Side-chain swaps in a minibinder for a Dokdonia RES domain protein

The surface this binder covers, on a RES domain-containing protein from Dokdonia, mixes tyrosines, small hydrophobic residues and positively charged side chains. The 88-residue minibinder meets it with three helices, a connecting loop and a short tail. Nothing here has been tested at the bench: structures and effects on binding alike are computed.

Target sequence: MRVYRIAKGKYAQDLSGEGARLYGGRWNRKGTSVLYTAGNSSLAMLEKLVHIPPYVFPKDLKITVLEFPDKVGVGQITLDDLPVDWMHRPEHPSVLDIGDQFVMQSEFLCLKVPSAINPIDHNVLLNPKHRDFSKVKIIDELPIIFDRRLLKEV

Starting binder: SEEEERIEEAREVFERAFRILIEFAEFFFENGQIDEEDREELKEKVLENIFEKKFNYLKNGISKKLDFDDILDDLLDDIFGPIIYQRF

Computed backbone of the complex, before any changes:
């Protein structure tokens, strides 16, 4: 399986999930280390566009391609597993529980979850503490350029 | 003097960077990406990093022209990198 992250500098190679542990995320509370990735490179770009202030966008971004064997365990959450308003902010407690329990139970290396940006696509959560996390490999790191039309403020 | 002009330029650049970085902390808080405690801690980090970077510039030689975009980008990475790159 291949998954995608966009970052730069020291963060491009950092697979620790430390930012999610420090600040929480859509699928986890503070204290849970989760590595967030996208199921495709275009979705990785969309996730950056919606989560960063449009008036100052980071320079010199890289896309990192991660690869790991499917046989090591792949969990999945579908839209049917979620409350109707699961994309609501503040995050629904049951959505936060999903990521927290995924890491705590450590049954699966990765969990496919719907994207709040495009629910027919998926993001992939990785558990940095899973026994098979050492099988996650960075297989590529490429410069990525956002088309200037994507960076215009509406 | 030329030195006085460079000191004033540095103040203006770092004041502008400070305001923008505070707006980042507010944006993440208003978007529900961080809580109030995180917002305040990040504002403190902004102040500390601005002070350190300005002090080092003024102490170690001010012959190099300041590039606002490079300074801002470095500070964004140092302060907000975990939020921007490790949470999606």
């Amino acid at each position: 399986m291949r998954v995608y992250r966009i970052a730069k500098g020291k963060y491009a190679q950092d697979l620790s999930g430390e930012g999610a542990r420090l600040y929480g995320g859509r699928w986890n509370r503070k204290g849970t280390s989760v590595l967030y990735t996208a199921g495709n490179s275009s979705l990785a770009m969309l996730e950056k566009l919606v989560h960063i202030p449009p008036y100052v966008f980071p320079k010199d971004l890289k896309i990192t391609v991660l690869e790991f064997p499917d046989k090591v365990g792949v969990g999945q959450i579908t839209l049917d597993d979620l409350p109707v308003d699961w994309m609501h902010r503040p995050e629904h407690p049951s959505v936060l529980d999903i990521g927290d329990q995924f890491v705590m139970q450590s049954e699966f290396l990765c969990l496919k979850v719907p994207s709040a940006i495009n629910p027919i696509d998926h993001n992939v959560l990785l558990n940095p503490k899973h026994r098979d996390f050492s099988k996650v490999k960075i297989i590529d790191e490429l410069p990525i350029i956002f088309d200037r039309r994507l960076l215009k403020e509406v | 003097s030329e030195e006085e002009e460079r000191i004033e330029e540095a103040r203006e650049v770092f004041e502008r960077a400070f305001r923008i970085l505070i707006e980042f902390a507010e944006f993440f808080f208003e978007n529900g990406q961080i809580d109030e405690e995180d917002r305040e801690e990040l504002k403190e980090k902004v102040l500390e990093n601005i002070f350190e970077k300005k002090f080092n510039y003024l102490k170690n030689g001010i012959s190099k022209k300041l590039d606002f975009d490079d300074i801002l980008d470095d500070l964004l990475d140092d302060i907000f990198g975990p939020i921007i790159y490790q949470r999606f």

Each mutant is built from the working design, the best binder so far, and compared with it.

Is G81I expected to raise or lower affinity? It is expected to lower it. Binder G81, in the third helix, only grazes target Y11. Isoleucine rests against that ring, but binder D77 loses its backbone hydrogen bond to the same tyrosine, and the first helix gives up contacts with target I52 and P53. Despite new contacts elsewhere, the added bulk may seat the binder less well.

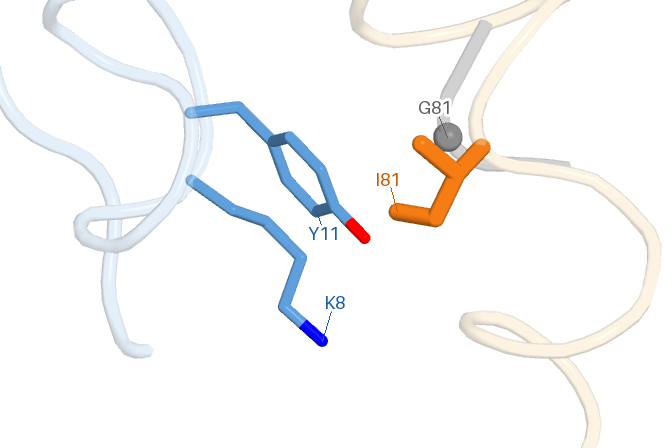
G81I beside target K8 and Y11, with the old side chain in gray, the new one in orange and target residues in blue. Dashes in these pictures mark polar contacts in a single prediction; the text follows the consensus of the predictions, so the two can differ.

Tighter or looser predicted binding after Q33K/Q86G? Neither, really. In the binder's loop, lysine hydrogen-bonds to target H51 but sits near the like charge of target R89. In the tail, glycine sheds glutamine's contacts with target Y11, D14 and G19 while keeping a backbone hydrogen bond to target A20. Gains and losses may cancel, and neither swap is kept.

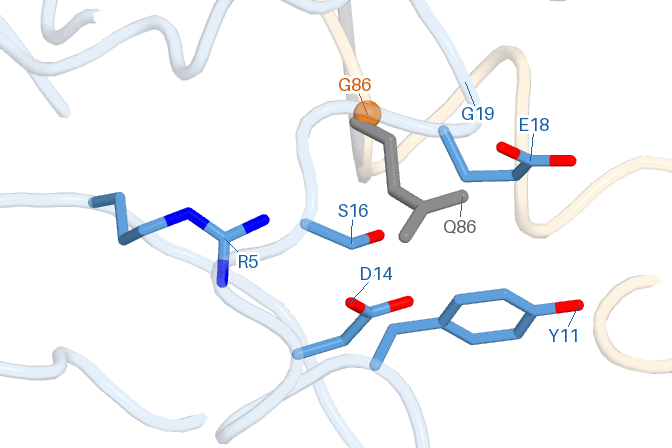
Q86G with target Y11, D14 and G19.

What does I83V do to modelled binding strength? It increases it. Isoleucine and valine both lie against target Y23 from the third helix, while binder N31 and G32 gain hydrogen bonds to target V50 and R89. Trimming one carbon may let the binder settle more comfortably. This mutant becomes the working design.

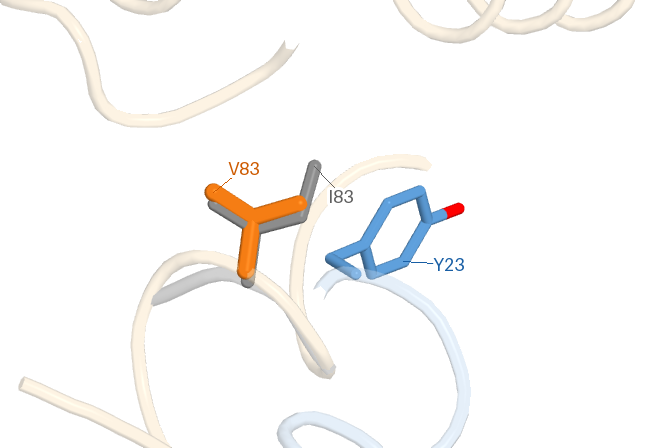
I83V beside target Y23.

Is the Q86R mutant predicted to be a stronger binder? No, a weaker one. Glutamine touches target Y11 and hydrogen-bonds to target D14, G19 and A20, whereas arginine merely brushes the last two. Arginine could in principle pair with the aspartate, but no salt bridge appears, perhaps because the longer side chain fits poorly here.

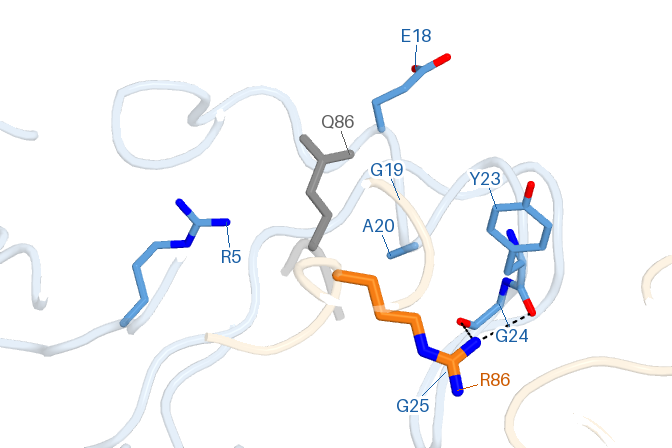
Q86R with target R5, G19 and A20.

Is Q33Y/L42I likely to harm binding? Yes, the predicted loss is large. Tyrosine leans on target H51 and R89 but lacks glutamine's hydrogen bond to the H51 backbone. In the second helix, isoleucine touches target Y23 as leucine does. Binder N31 also loses its hydrogen bond to target V50, so the loop region may be disturbed, though neither swap can be blamed alone.

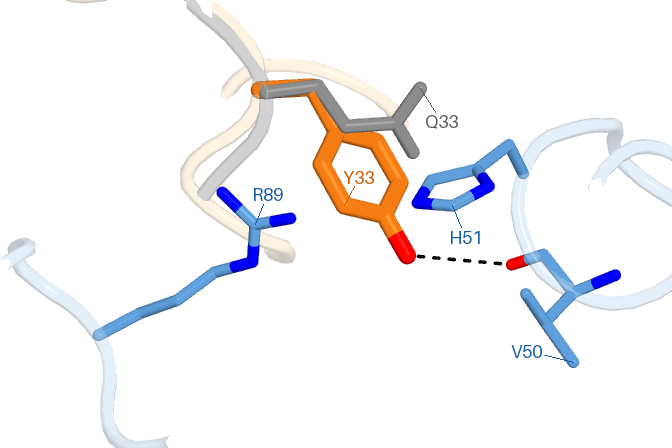
Q33Y with target V50, H51 and R89.

Should we expect F88N to enhance or reduce affinity? The prediction is a reduction. The binder's last residue nestles its ring among target Y36, T37, A38, E47 and N123, and its backbone hydrogen-bonds to target R26. Asparagine trades all of this for contact with target H51. A small polar group probably cannot fill the space the ring occupies.

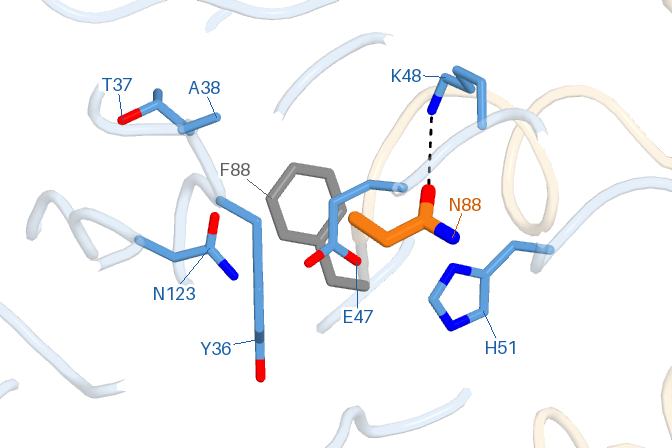
F88N among target Y36, E47, H51 and N123.

Does the model bind tighter or looser after Y85F? Predicted binding is about the same. At the end of the third helix, either ring sits against target A7, K8, Y11 and L61, and the backbone hydrogen bond to target R5 survives. Phenylalanine also reaches target P58. The hydroxyl seems dispensable, but the working design keeps its tyrosine.

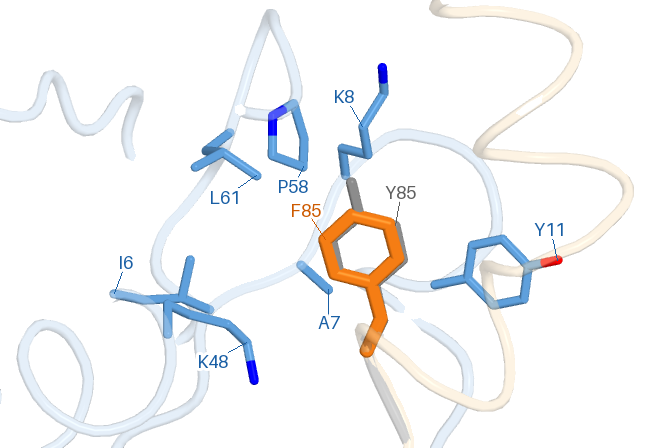
Y85F with target A7, K8, Y11, P58 and L61.

How does D73K/F88I affect computed binding strength? It falls sharply. Binder D73, in the third helix, forms a salt bridge with target K8, which the charge reversal removes. At the binder's tip, isoleucine keeps only target Y36 and E47 from phenylalanine's wider set of partners. Both losses plausibly matter, but their shares cannot be separated.

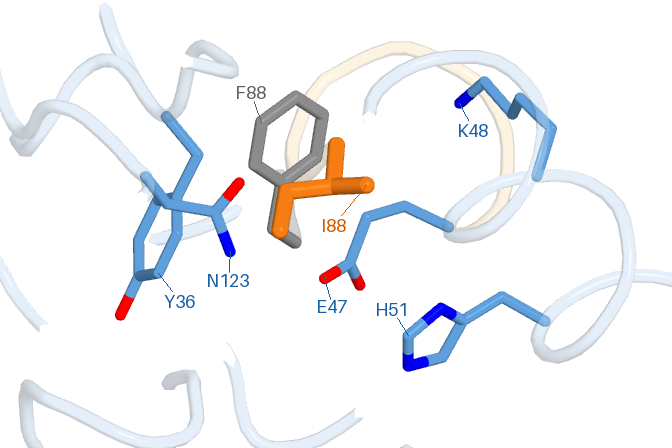
F88I with target Y36, E47 and N123, the old binder laid onto the new pose.

Is R87S a stronger binder in the prediction? No, it binds about as well. The tail arginine lies along target A20, Y23 and Y36 and hydrogen-bonds to the backbone of target G24. Serine retains only the A20 contact, which suggests that a residue can touch plenty of target while adding little. Arginine stays.

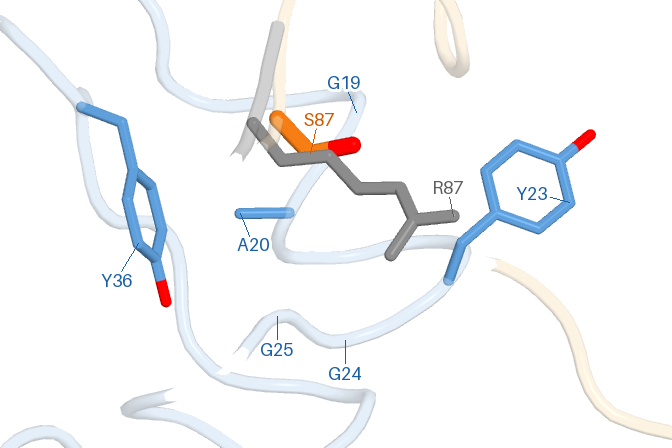
R87S with target A20, Y23, G24 and Y36.

Is E37D likely to hurt binding? No, it is predicted to be neutral. Neither acid makes lasting contact with the target from this spot in the second helix, so shortening the side chain while keeping its charge presumably changes little. The swap is not kept.

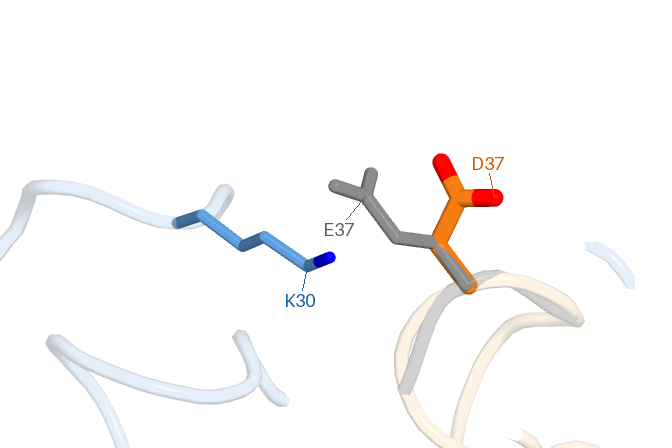
E37D with target K30.

Is R87Q expected to improve affinity or reduce it? It is expected to do neither. Glutamine preserves the hydrogen bond to target G24 but drops arginine's contacts with target A20, Y23 and Y36. As with serine, the positive charge appears unnecessary, and the working design is unchanged.

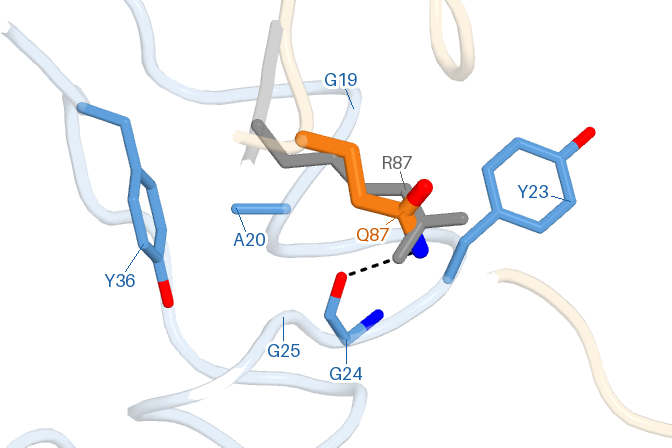
R87Q with target A20, Y23, G24 and Y36.

Tighter or looser modelled binding after P82F/V83A? Tighter. Proline in the third helix touches target Y11 and Y23, and phenylalanine keeps both while extending to target E18, G19 and L22. Next door, alanine still reaches target Y23. The broad ring may cover this tyrosine-lined patch better, with its small neighbor making room, though neither swap is tested alone. Both enter the working design.

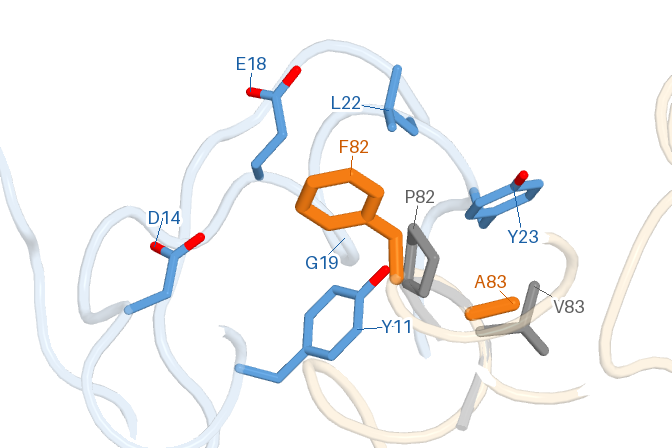
P82F/V83A with target Y11, E18, G19, L22 and Y23.

What is the predicted impact of A83V/R87T on binding strength? It decreases. Valine meets target Y23 as alanine does, while threonine exchanges arginine's contacts, including the hydrogen bond to target G24, for contact with target G19. Since serine and glutamine are tolerated at binder position 87, losing arginine is an unconvincing explanation. Valine may crowd binder F82, or branched threonine may suit the tail poorly.

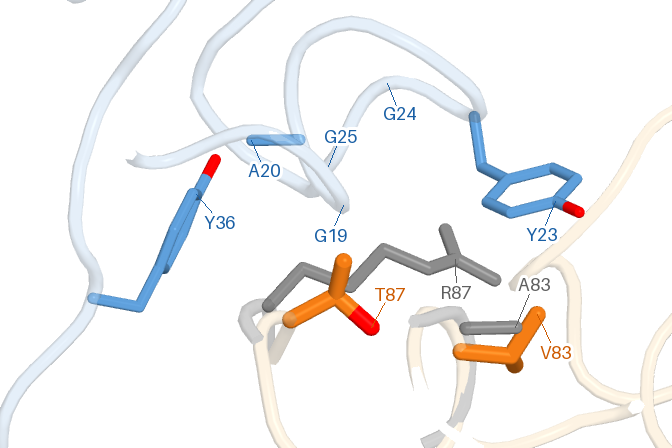
A83V/R87T with target G19, Y23 and G24.

Does F27E make a stronger binder? No, predicted binding is much the same. From the first helix, glutamate maintains phenylalanine's contact with target P53 and adds a hydrogen bond to target Y55. An aromatic ring seems optional here, but the swap is not carried forward.

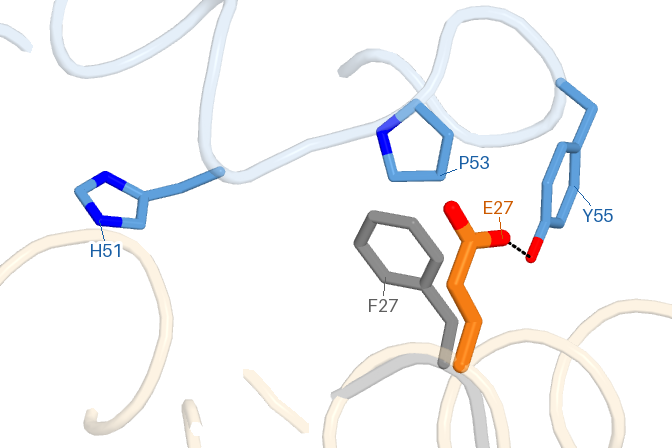
F27E with target H51, P53 and Y55.

Is N31F/Q86N likely to be harmful to binding? Yes, according to the prediction. Either residue at binder position 31, at the end of the first helix, only skims target R89. In the tail, asparagine loses glutamine's contact with target Y11 and its hydrogen bonds to target D14 and G19. The shorter reach is a plausible cause, although the paired swap leaves that unproven.

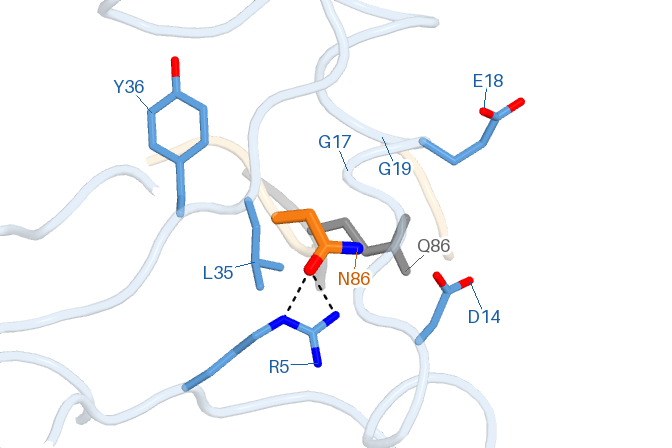
Q86N with target R5, D14 and G19.

The best design overall is the P82F/V83A mutant, which differs from the start by P82F/I83A. It is predicted to bind far better than the starting binder, and its interface is modelled with confidence.

Final binder: SEEEERIEEAREVFERAFRILIEFAEFFFENGQIDEEDREELKEKVLENIFEKKFNYLKNGISKKLDFDDILDDLLDDIFGFAIYQRF

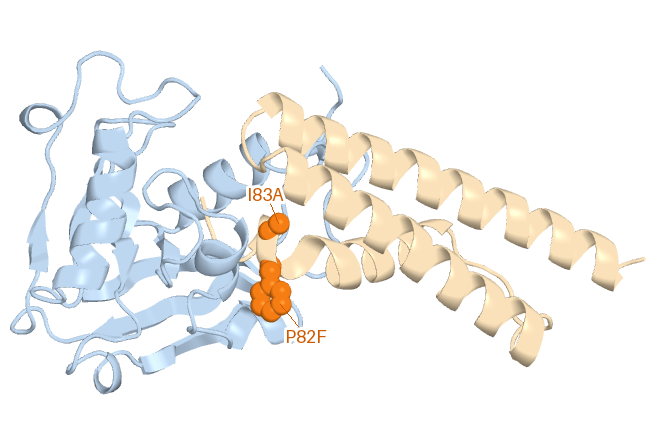
The whole final complex, with the target in pale blue, the binder in pale orange and the side chains that differ from the start as orange spheres.

The predictions favor a binder whose third helix and tail carry the interface. They like aromatic rings at binder position 82, against target Y11 and Y23, at 85, where tyrosine and phenylalanine serve about equally, and at 88, beside target Y36 and E47. Binder position 83 does best with a small side chain, alanine when paired with F82. Glutamine is the safest choice at 86, although glycine is tolerated alongside Q33K. The best design also retains acids facing the target's lysines, including binder D73 and D77 opposite target K8.

Binder positions 27, 37 and 87 allow some freedom. The swaps to avoid, by these predictions, are isoleucine at 81, arginine at 86 and asparagine at 88, along with the pairs A83V/R87T and N31F/Q86N and, above all, Q33Y/L42I and D73K/F88I.